User: What chemical problem does this site on the MoaD family protein from a Candidatus Bathyarchaeota archaeon pose for a minibinder?

Advisor: It mixes exposed nonpolar side chains on beta strands with polar groups and a glycine-rich tail. A binder must cover the greasy parts without stranding polar atoms away from water. All structures and binding outcomes here are computed, and none has experimental support.

User: The target sequence is: MIRIDVNYFSNVRALTGESGSTLELPERSSVRDLLIIVAARYGDELREYLFTDEGGLHSHVVVILNGRGVGVLEGLDTALDDGDRVAILPSIGGG

The starting binder is: SPHEPRLSPGARRIARRIARRLVRRYRRTGELPDDEEFDFYEGEAARLLAERRAPDSPFHVVILALILMFEEIGWSP

The predicted pose of the binder on its target:
């Protein structure tokens, strides 16, 4: 099991009702796996905010992993390691 | 960068100014901004944008500042 520290901001924090949480995931879990667990923890309104009907990430969502947006990494397929820090917040750009 | 907003140069300068203050607070306290700090900086951004007559959203300015703060602090284990 790996432990991931997650922090929620703005509209995301409003939907979770929490500033952050620590989640345990199987080793070799991805950002996608984390977001699925977060969505399951906080309910359908958050799930619909995060994911499109096709299962992709909405363009209005930004995920930061260890200070870097996952968009400059492997996106939702980016691998997680024990002790990683994730932030979930609204996007301001993107076409 | 997919996180870089399409903000005016003036709005970007305001976001960088706010980001520097967020970084200084984080380095001093270890604390990420809470809702009260977010609201405070949104109000400050609104005033500064109005002074410049910039059309940008104060909300977007603060979100960019948050992104810039995370990049600057490295925010890693």
């Amino acid at each position: 099991m790996i432990r991931i520290d997650v922090n929620y901001f703005s509209n995301v924090r409003a939907l979770t009702g929490e500033s952050g949480s620590t989640l345990e995931l199987p080793e070799r879990s991805s950002v996608r796996d984390l977001l699925i667990i977060v969505a399951a923890r906080y309910g359908d309104e958050l799930r619909e905010y995060l994911f499109t009907d096709e299962g992709g990430l909405h363009s209005h969502v930004v995920v930061i992993l260890n200070g870097r947006g996952v968009g400059v990494l492997e996106g939702l397929d980016t691998a997680l390691d024990d002790g990683d820090r994730v932030a979930i917040l609204p996007s301001i750009g993107g076409g | 960068s997919p996180h870089e907003p399409r903000l005016s140069p003036g709005a970007r300068r305001i976001a960088r100014r706010i980001a520097r203050r967020l970084v200084r607070r984080y380095r001093r306290t270890g604390e990420l901004p809470d809702d009260e700090e977010f609201d405070f900086y949104e109000g400050e951004a609104a005033r500064l944008l109005a002074e410049r007559r910039a059309p940008d959203s104060p909300f977007h300015v603060v979100i960019l500042a948050l992104i810039l703060m995370f990049e600057e602090i490295g925010w890693s284990p």

How do they meet?

Advisor: The binder's fourth helix lies across target F9, I64, P90 and I92. Binder L32 touches target N7 and F9, binder D35 forms a salt bridge with target R13, and binder W75 rests near target R85. Each mutant is built on and compared with the running best, initially this design.

User: What do the binder replacements P2I, H60Y and L64I do together?

Advisor: Predicted binding is far weaker, and the mutant has no reliable placement. P2 has no lasting target contact, while H60 and L64, in the fourth helix, both touch target I92. A larger ring or a beta-branched side chain might fit poorly there, but the three effects cannot be separated.

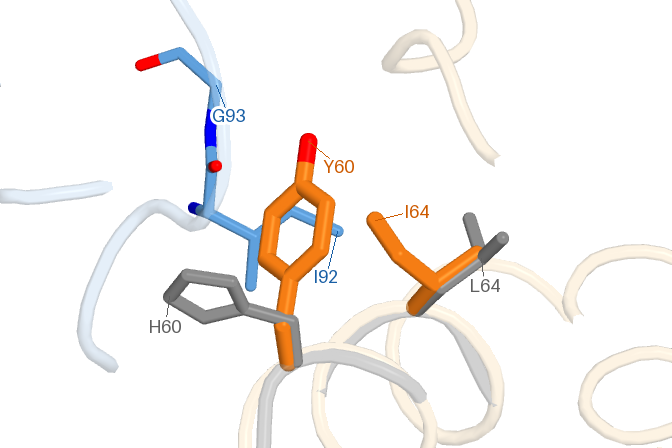
H60Y and L64I are overlaid on the earlier pose near target I92 and G93, with old side chains gray, new ones orange and target residues blue. Here and below, any dashes link polar atoms that lie close in one sampled model; only those that persist from model to model count as bonds in the text.

User: What about G74T?

Advisor: It is predicted to be severely damaging, leaving the binding geometry uncertain. G74 sits in the binder's closing loop, grazing target N66 and G67. Threonine may crowd them or resist a backbone shape that glycine adopts easily.

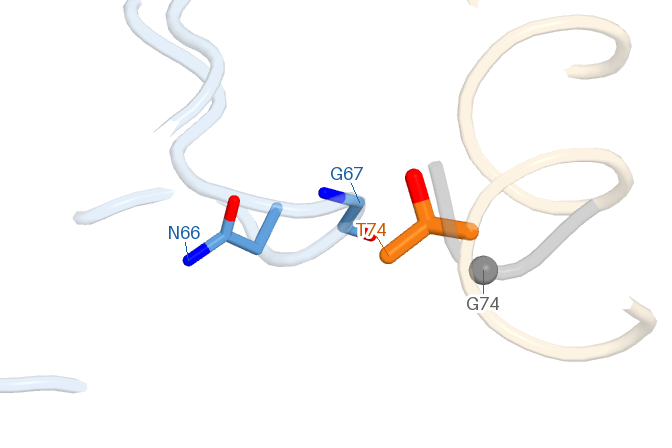
G74T is shown beside target N66 and G67.

User: And I63Q, in the fourth helix?

Advisor: Predicted binding weakens greatly. Isoleucine nestles against target P90 and I92, whereas glutamine keeps I92, loses P90 and hydrogen bonds to target S10. Binder F38 also moves from S10 to F9. The new bond apparently cannot repay the lost nonpolar cover.

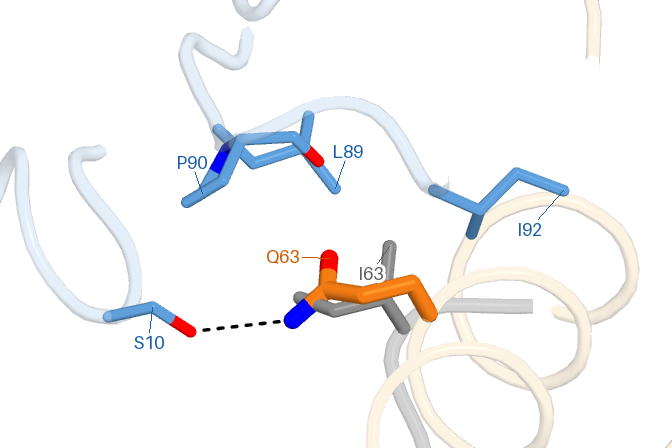
I63Q is shown with target S10, L89, P90 and I92.

User: How does I63W compare?

Advisor: This too is predicted to be very damaging, and no dependable complex emerges. Tryptophan is hydrophobic but much larger than isoleucine, so the space by target P90 and I92 probably selects for shape as well.

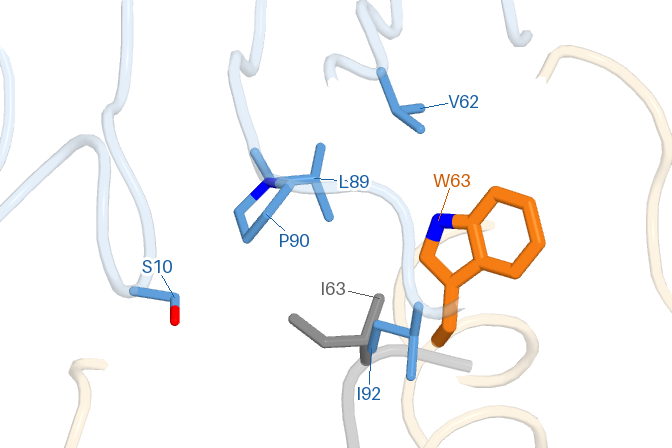
I63W is shown among target V62, L89, P90 and I92.

User: What happens with L66E?

Advisor: The mutant has far weaker predicted binding and no trustworthy pose. L66, on the fourth helix, lies against target F9. A carboxylate beside that ring would probably shed water without finding a compensating partner.

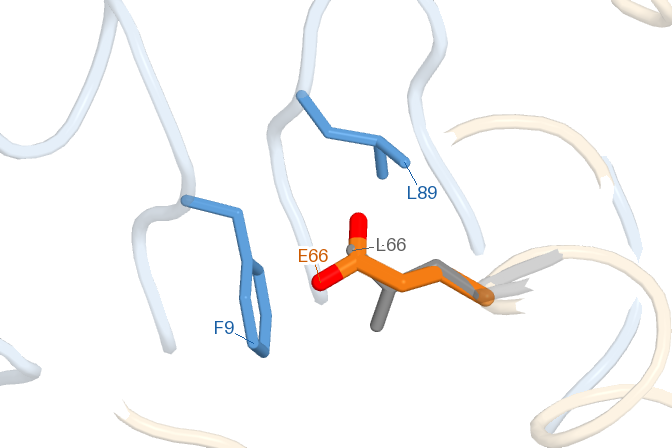
L66E is overlaid on the earlier pose near target F9 and L89.

User: What happens with F38E?

Advisor: Predicted binding is stronger, and this becomes the running best. In the third helix, phenylalanine simply leans on target S10. Glutamate hydrogen bonds to that serine's side chain and backbone and forms a salt bridge with target R13. This polar edge seems to offer the partners a carboxylate needs.

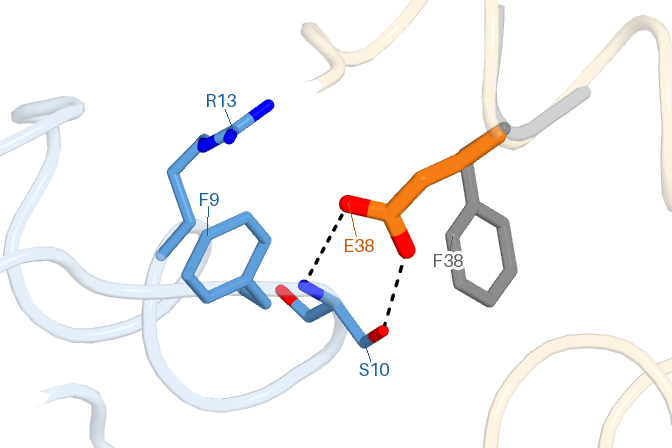
F38E is shown with target F9, S10 and R13.

User: How does L32Q fare?

Advisor: It is predicted to be highly damaging. This loop leucine covers target N7 and F9, but glutamine reaches only F9, and binder W75 loses target N7, V86 and A87. Leucine may help seat this whole side of the interface.

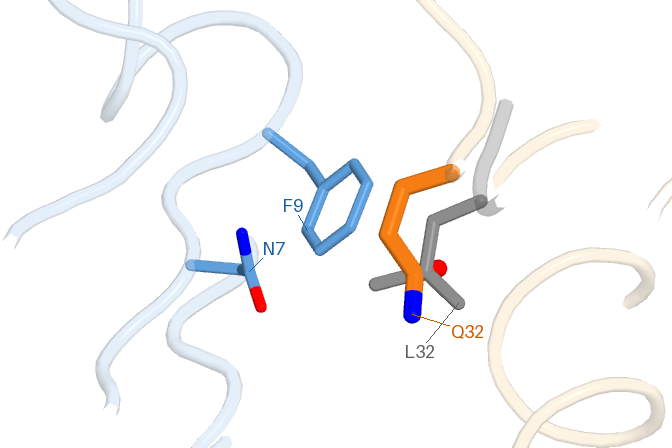
L32Q is shown beside target N7 and F9.

User: What about L32F, D34N and D35T together?

Advisor: Predicted binding drops a long way. F32 retains target N7 and F9, and N34, like D34, only brushes target R13. T35 exchanges the salt bridge to R13 for a hydrogen bond, while the binder's tail loses several contacts. Losing the charge pair is a plausible cause, though no replacement is isolated.

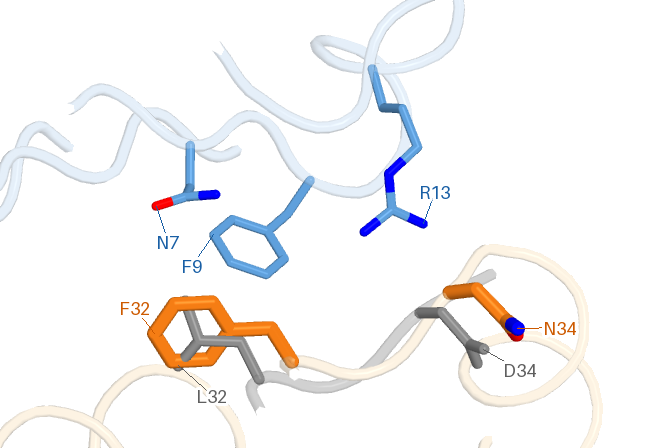
L32F and D34N are shown with target N7, F9 and R13.

User: And F70L, in the fourth helix?

Advisor: This replacement is predicted to be advantageous and joins the running best. Leucine keeps phenylalanine's contacts with target F9, I64 and A87 and adds L89, which binder L66 gives up. Binder W75 shifts toward target N66. The smaller aliphatic side chain may settle more closely onto the strands.

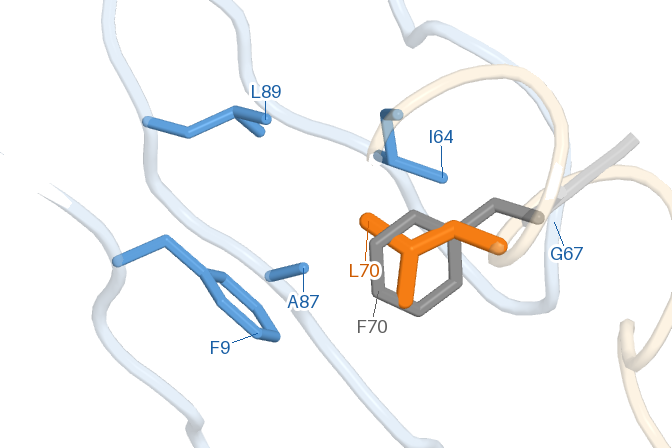
F70L is shown among target F9, I64, A87 and L89.

User: What does E38F do in this background?

Advisor: Predicted binding becomes much weaker. Phenylalanine holds no lasting contact, so the bonds to target S10 and R13 disappear. The binder shifts, and its L70 leaves target F9, A87 and L89. This suggests that glutamate helps position the nonpolar surface too.

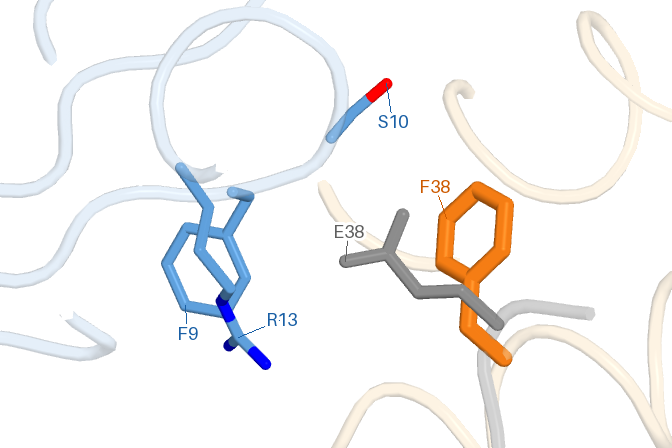
E38F is shown near target F9, S10 and R13.

User: What about H3E, in the first helix?

Advisor: It is predicted to be tolerated, with little change, and the running best stays. Histidine skims target V62 and I92, while glutamate lies against S91 and I92 and hydrogen bonds to the I92 backbone. These added contacts bring no clear gain.

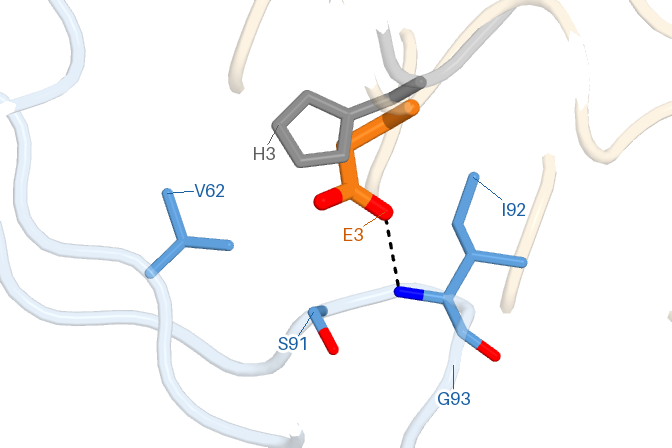
H3E is shown with target V62, S91, I92 and G93.

User: And R6H, in the same helix?

Advisor: Predicted binding is about the same, and the replacement is not kept. Arginine only grazes target I92 and histidine has no consistent contact, so there is probably little to lose.

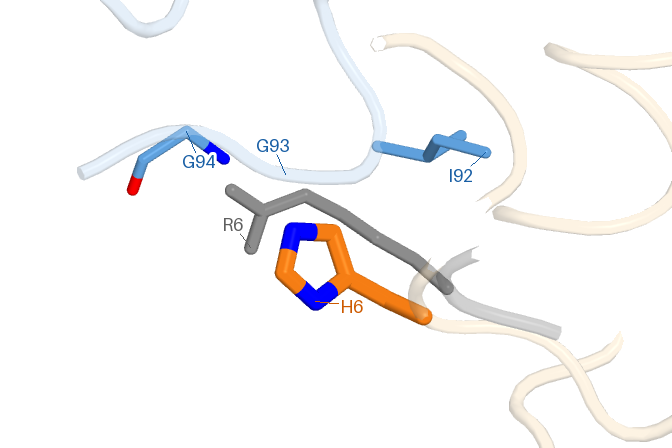
R6H is shown near target I92, G93 and G94.

User: How does H60S fare?

Advisor: The replacement is predicted to be tolerated, without displacing the running best. Serine keeps only a faint version of histidine's contact with target I92, and binder F59 loses target S10. Neither contact appears essential.

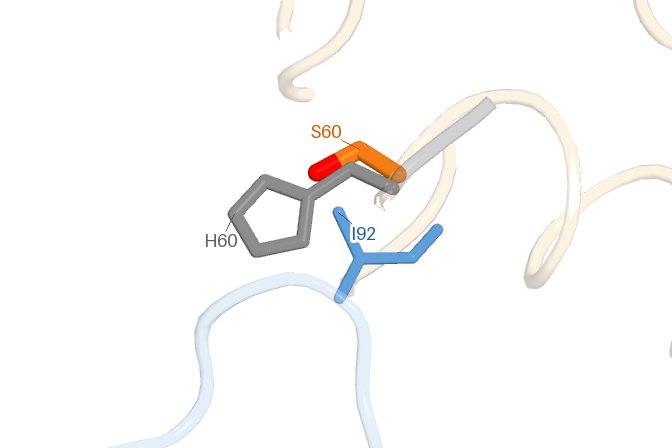
H60S is shown beside target I92.

User: What do H3I, H60M and I63F do together?

Advisor: They are predicted to be very damaging, with no credible docking arrangement. All three original residues lie near target I92. An oversized ring at position 63 would echo I63W, but the other replacements could contribute.

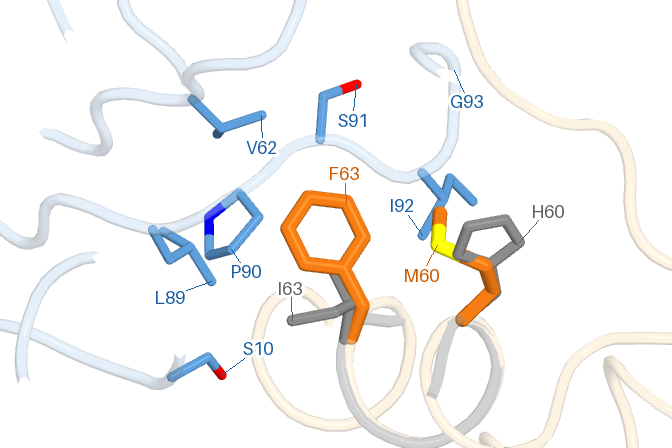
I63F and H60M are overlaid on the earlier pose near target V62, P90 and I92.

User: What do H3E, P5K and R6Y do together?

Advisor: Predicted binding is stronger, and all three enter the running best. E3 touches target V62, S91 and I92 and hydrogen bonds to the backbones of I92 and G93. Y6 lies along I92 and G93, where arginine hardly reaches. Neither P5 nor K5 has a stable contact in this background. Since H3E alone is neutral, the gain seems to need one or both of the others, perhaps with tyrosine steadying the target's tail.

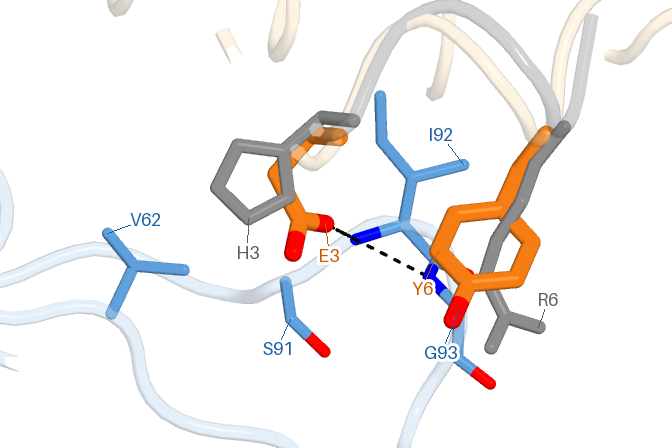
H3E and R6Y are shown with target V62, S91, I92 and G93.

User: What about D34W, I63L and G74A?

Advisor: This mutant has weaker predicted binding. W34 remains marginal to target R13, L63 keeps P90 and I92, and A74 presses more closely on N66. Binder E3 trades its bond to target G93 for one to S91, and binder F59 loses target P90. Small shifts may add up, but no single cause stands out.

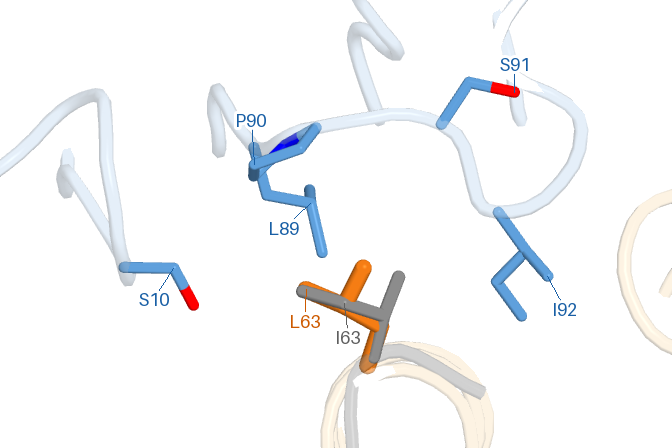
I63L is shown among target S10, L89, P90 and I92.

User: And E3V, L64R and W75S?

Advisor: The combination is predicted to be damaging. Valine cannot make glutamate's hydrogen bonds to the target's tail, R64 loses leucine's light touch on target I92, and serine gives up tryptophan's contacts with target N66 and R85. Any of these could matter.

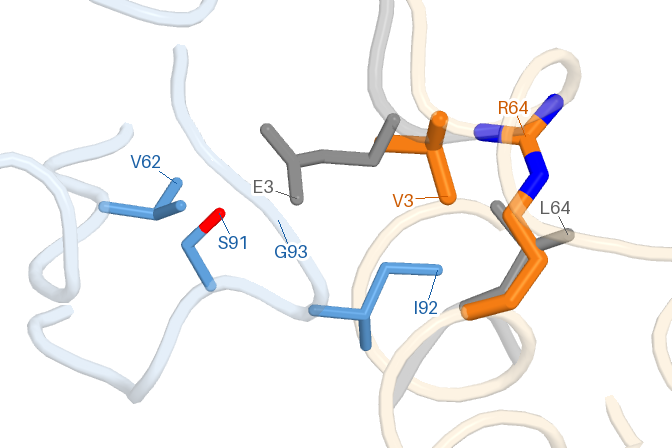
E3V and L64R are shown near target V62, S91, I92 and G93.

User: What does L64K do alone?

Advisor: It weakens predicted binding. Both leucine and lysine only skim target I92, so direct contacts explain little. Binder E3 loses target V62 and S91, hinting that leucine helps support the binder's own shape.

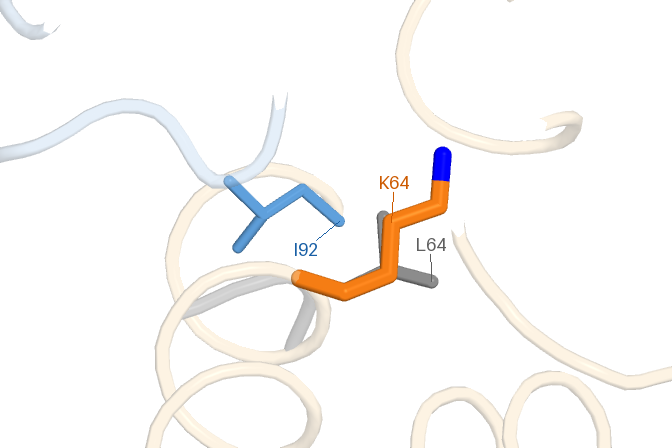
L64K is shown beside target I92.

User: And L66K?

Advisor: Predicted binding is far weaker. Lysine still touches target F9 and adds a hydrogen bond to S10, but binder P33 and E3 lose hydrogen bonds to target R13 and G93, respectively. Together with L66E, this suggests that either charge is unwelcome here.

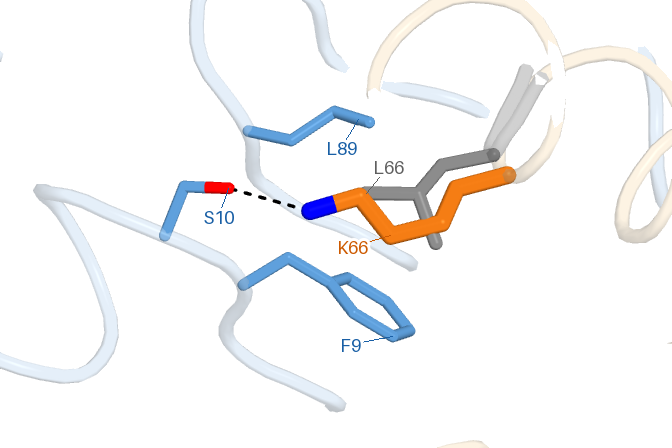
L66K is shown with target F9, S10 and L89.

User: Which design is best overall?

Advisor: It carries H3E, P5K, R6Y, F38E and F70L, with a confidently modelled interface and far stronger predicted binding than the start. Its sequence is: SPEEKYLSPGARRIARRIARRLVRRYRRTGELPDDEEEDFYEGEAARLLAERRAPDSPFHVVILALILMLEEIGWSP

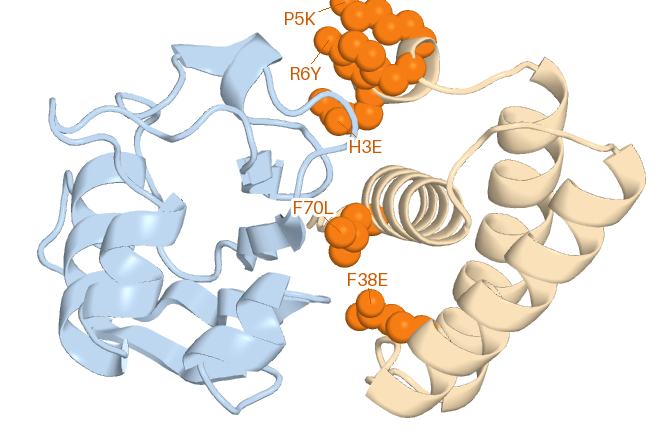
The final complex shows the target in pale blue, the binder in pale orange and side chains that differ from the start as orange spheres.

User: What does this target want from a binder?

Advisor: The predictions favor a nonpolar center of moderate-sized aliphatic side chains. Binder L32, L66 and L70 surround target F9, binder I67 and L70 meet target I64, and binder I63 fits against target P90 and I92.

At the edges, they favor well-placed polar partners. Binder E38 engages target S10 and R13, alongside D35's salt bridge. Binder E3 bonds to the backbone of the target's tail, with a predicted benefit seen only in the company of K5 and Y6. Position 60 can accept a small side chain.

They disfavor glutamine at binder positions 32 and 63, tryptophan at 63, charge at 66, lysine at 64, threonine at 74 and phenylalanine at 38. In these models, an extra hydrogen bond does not make up for disturbing the nonpolar center.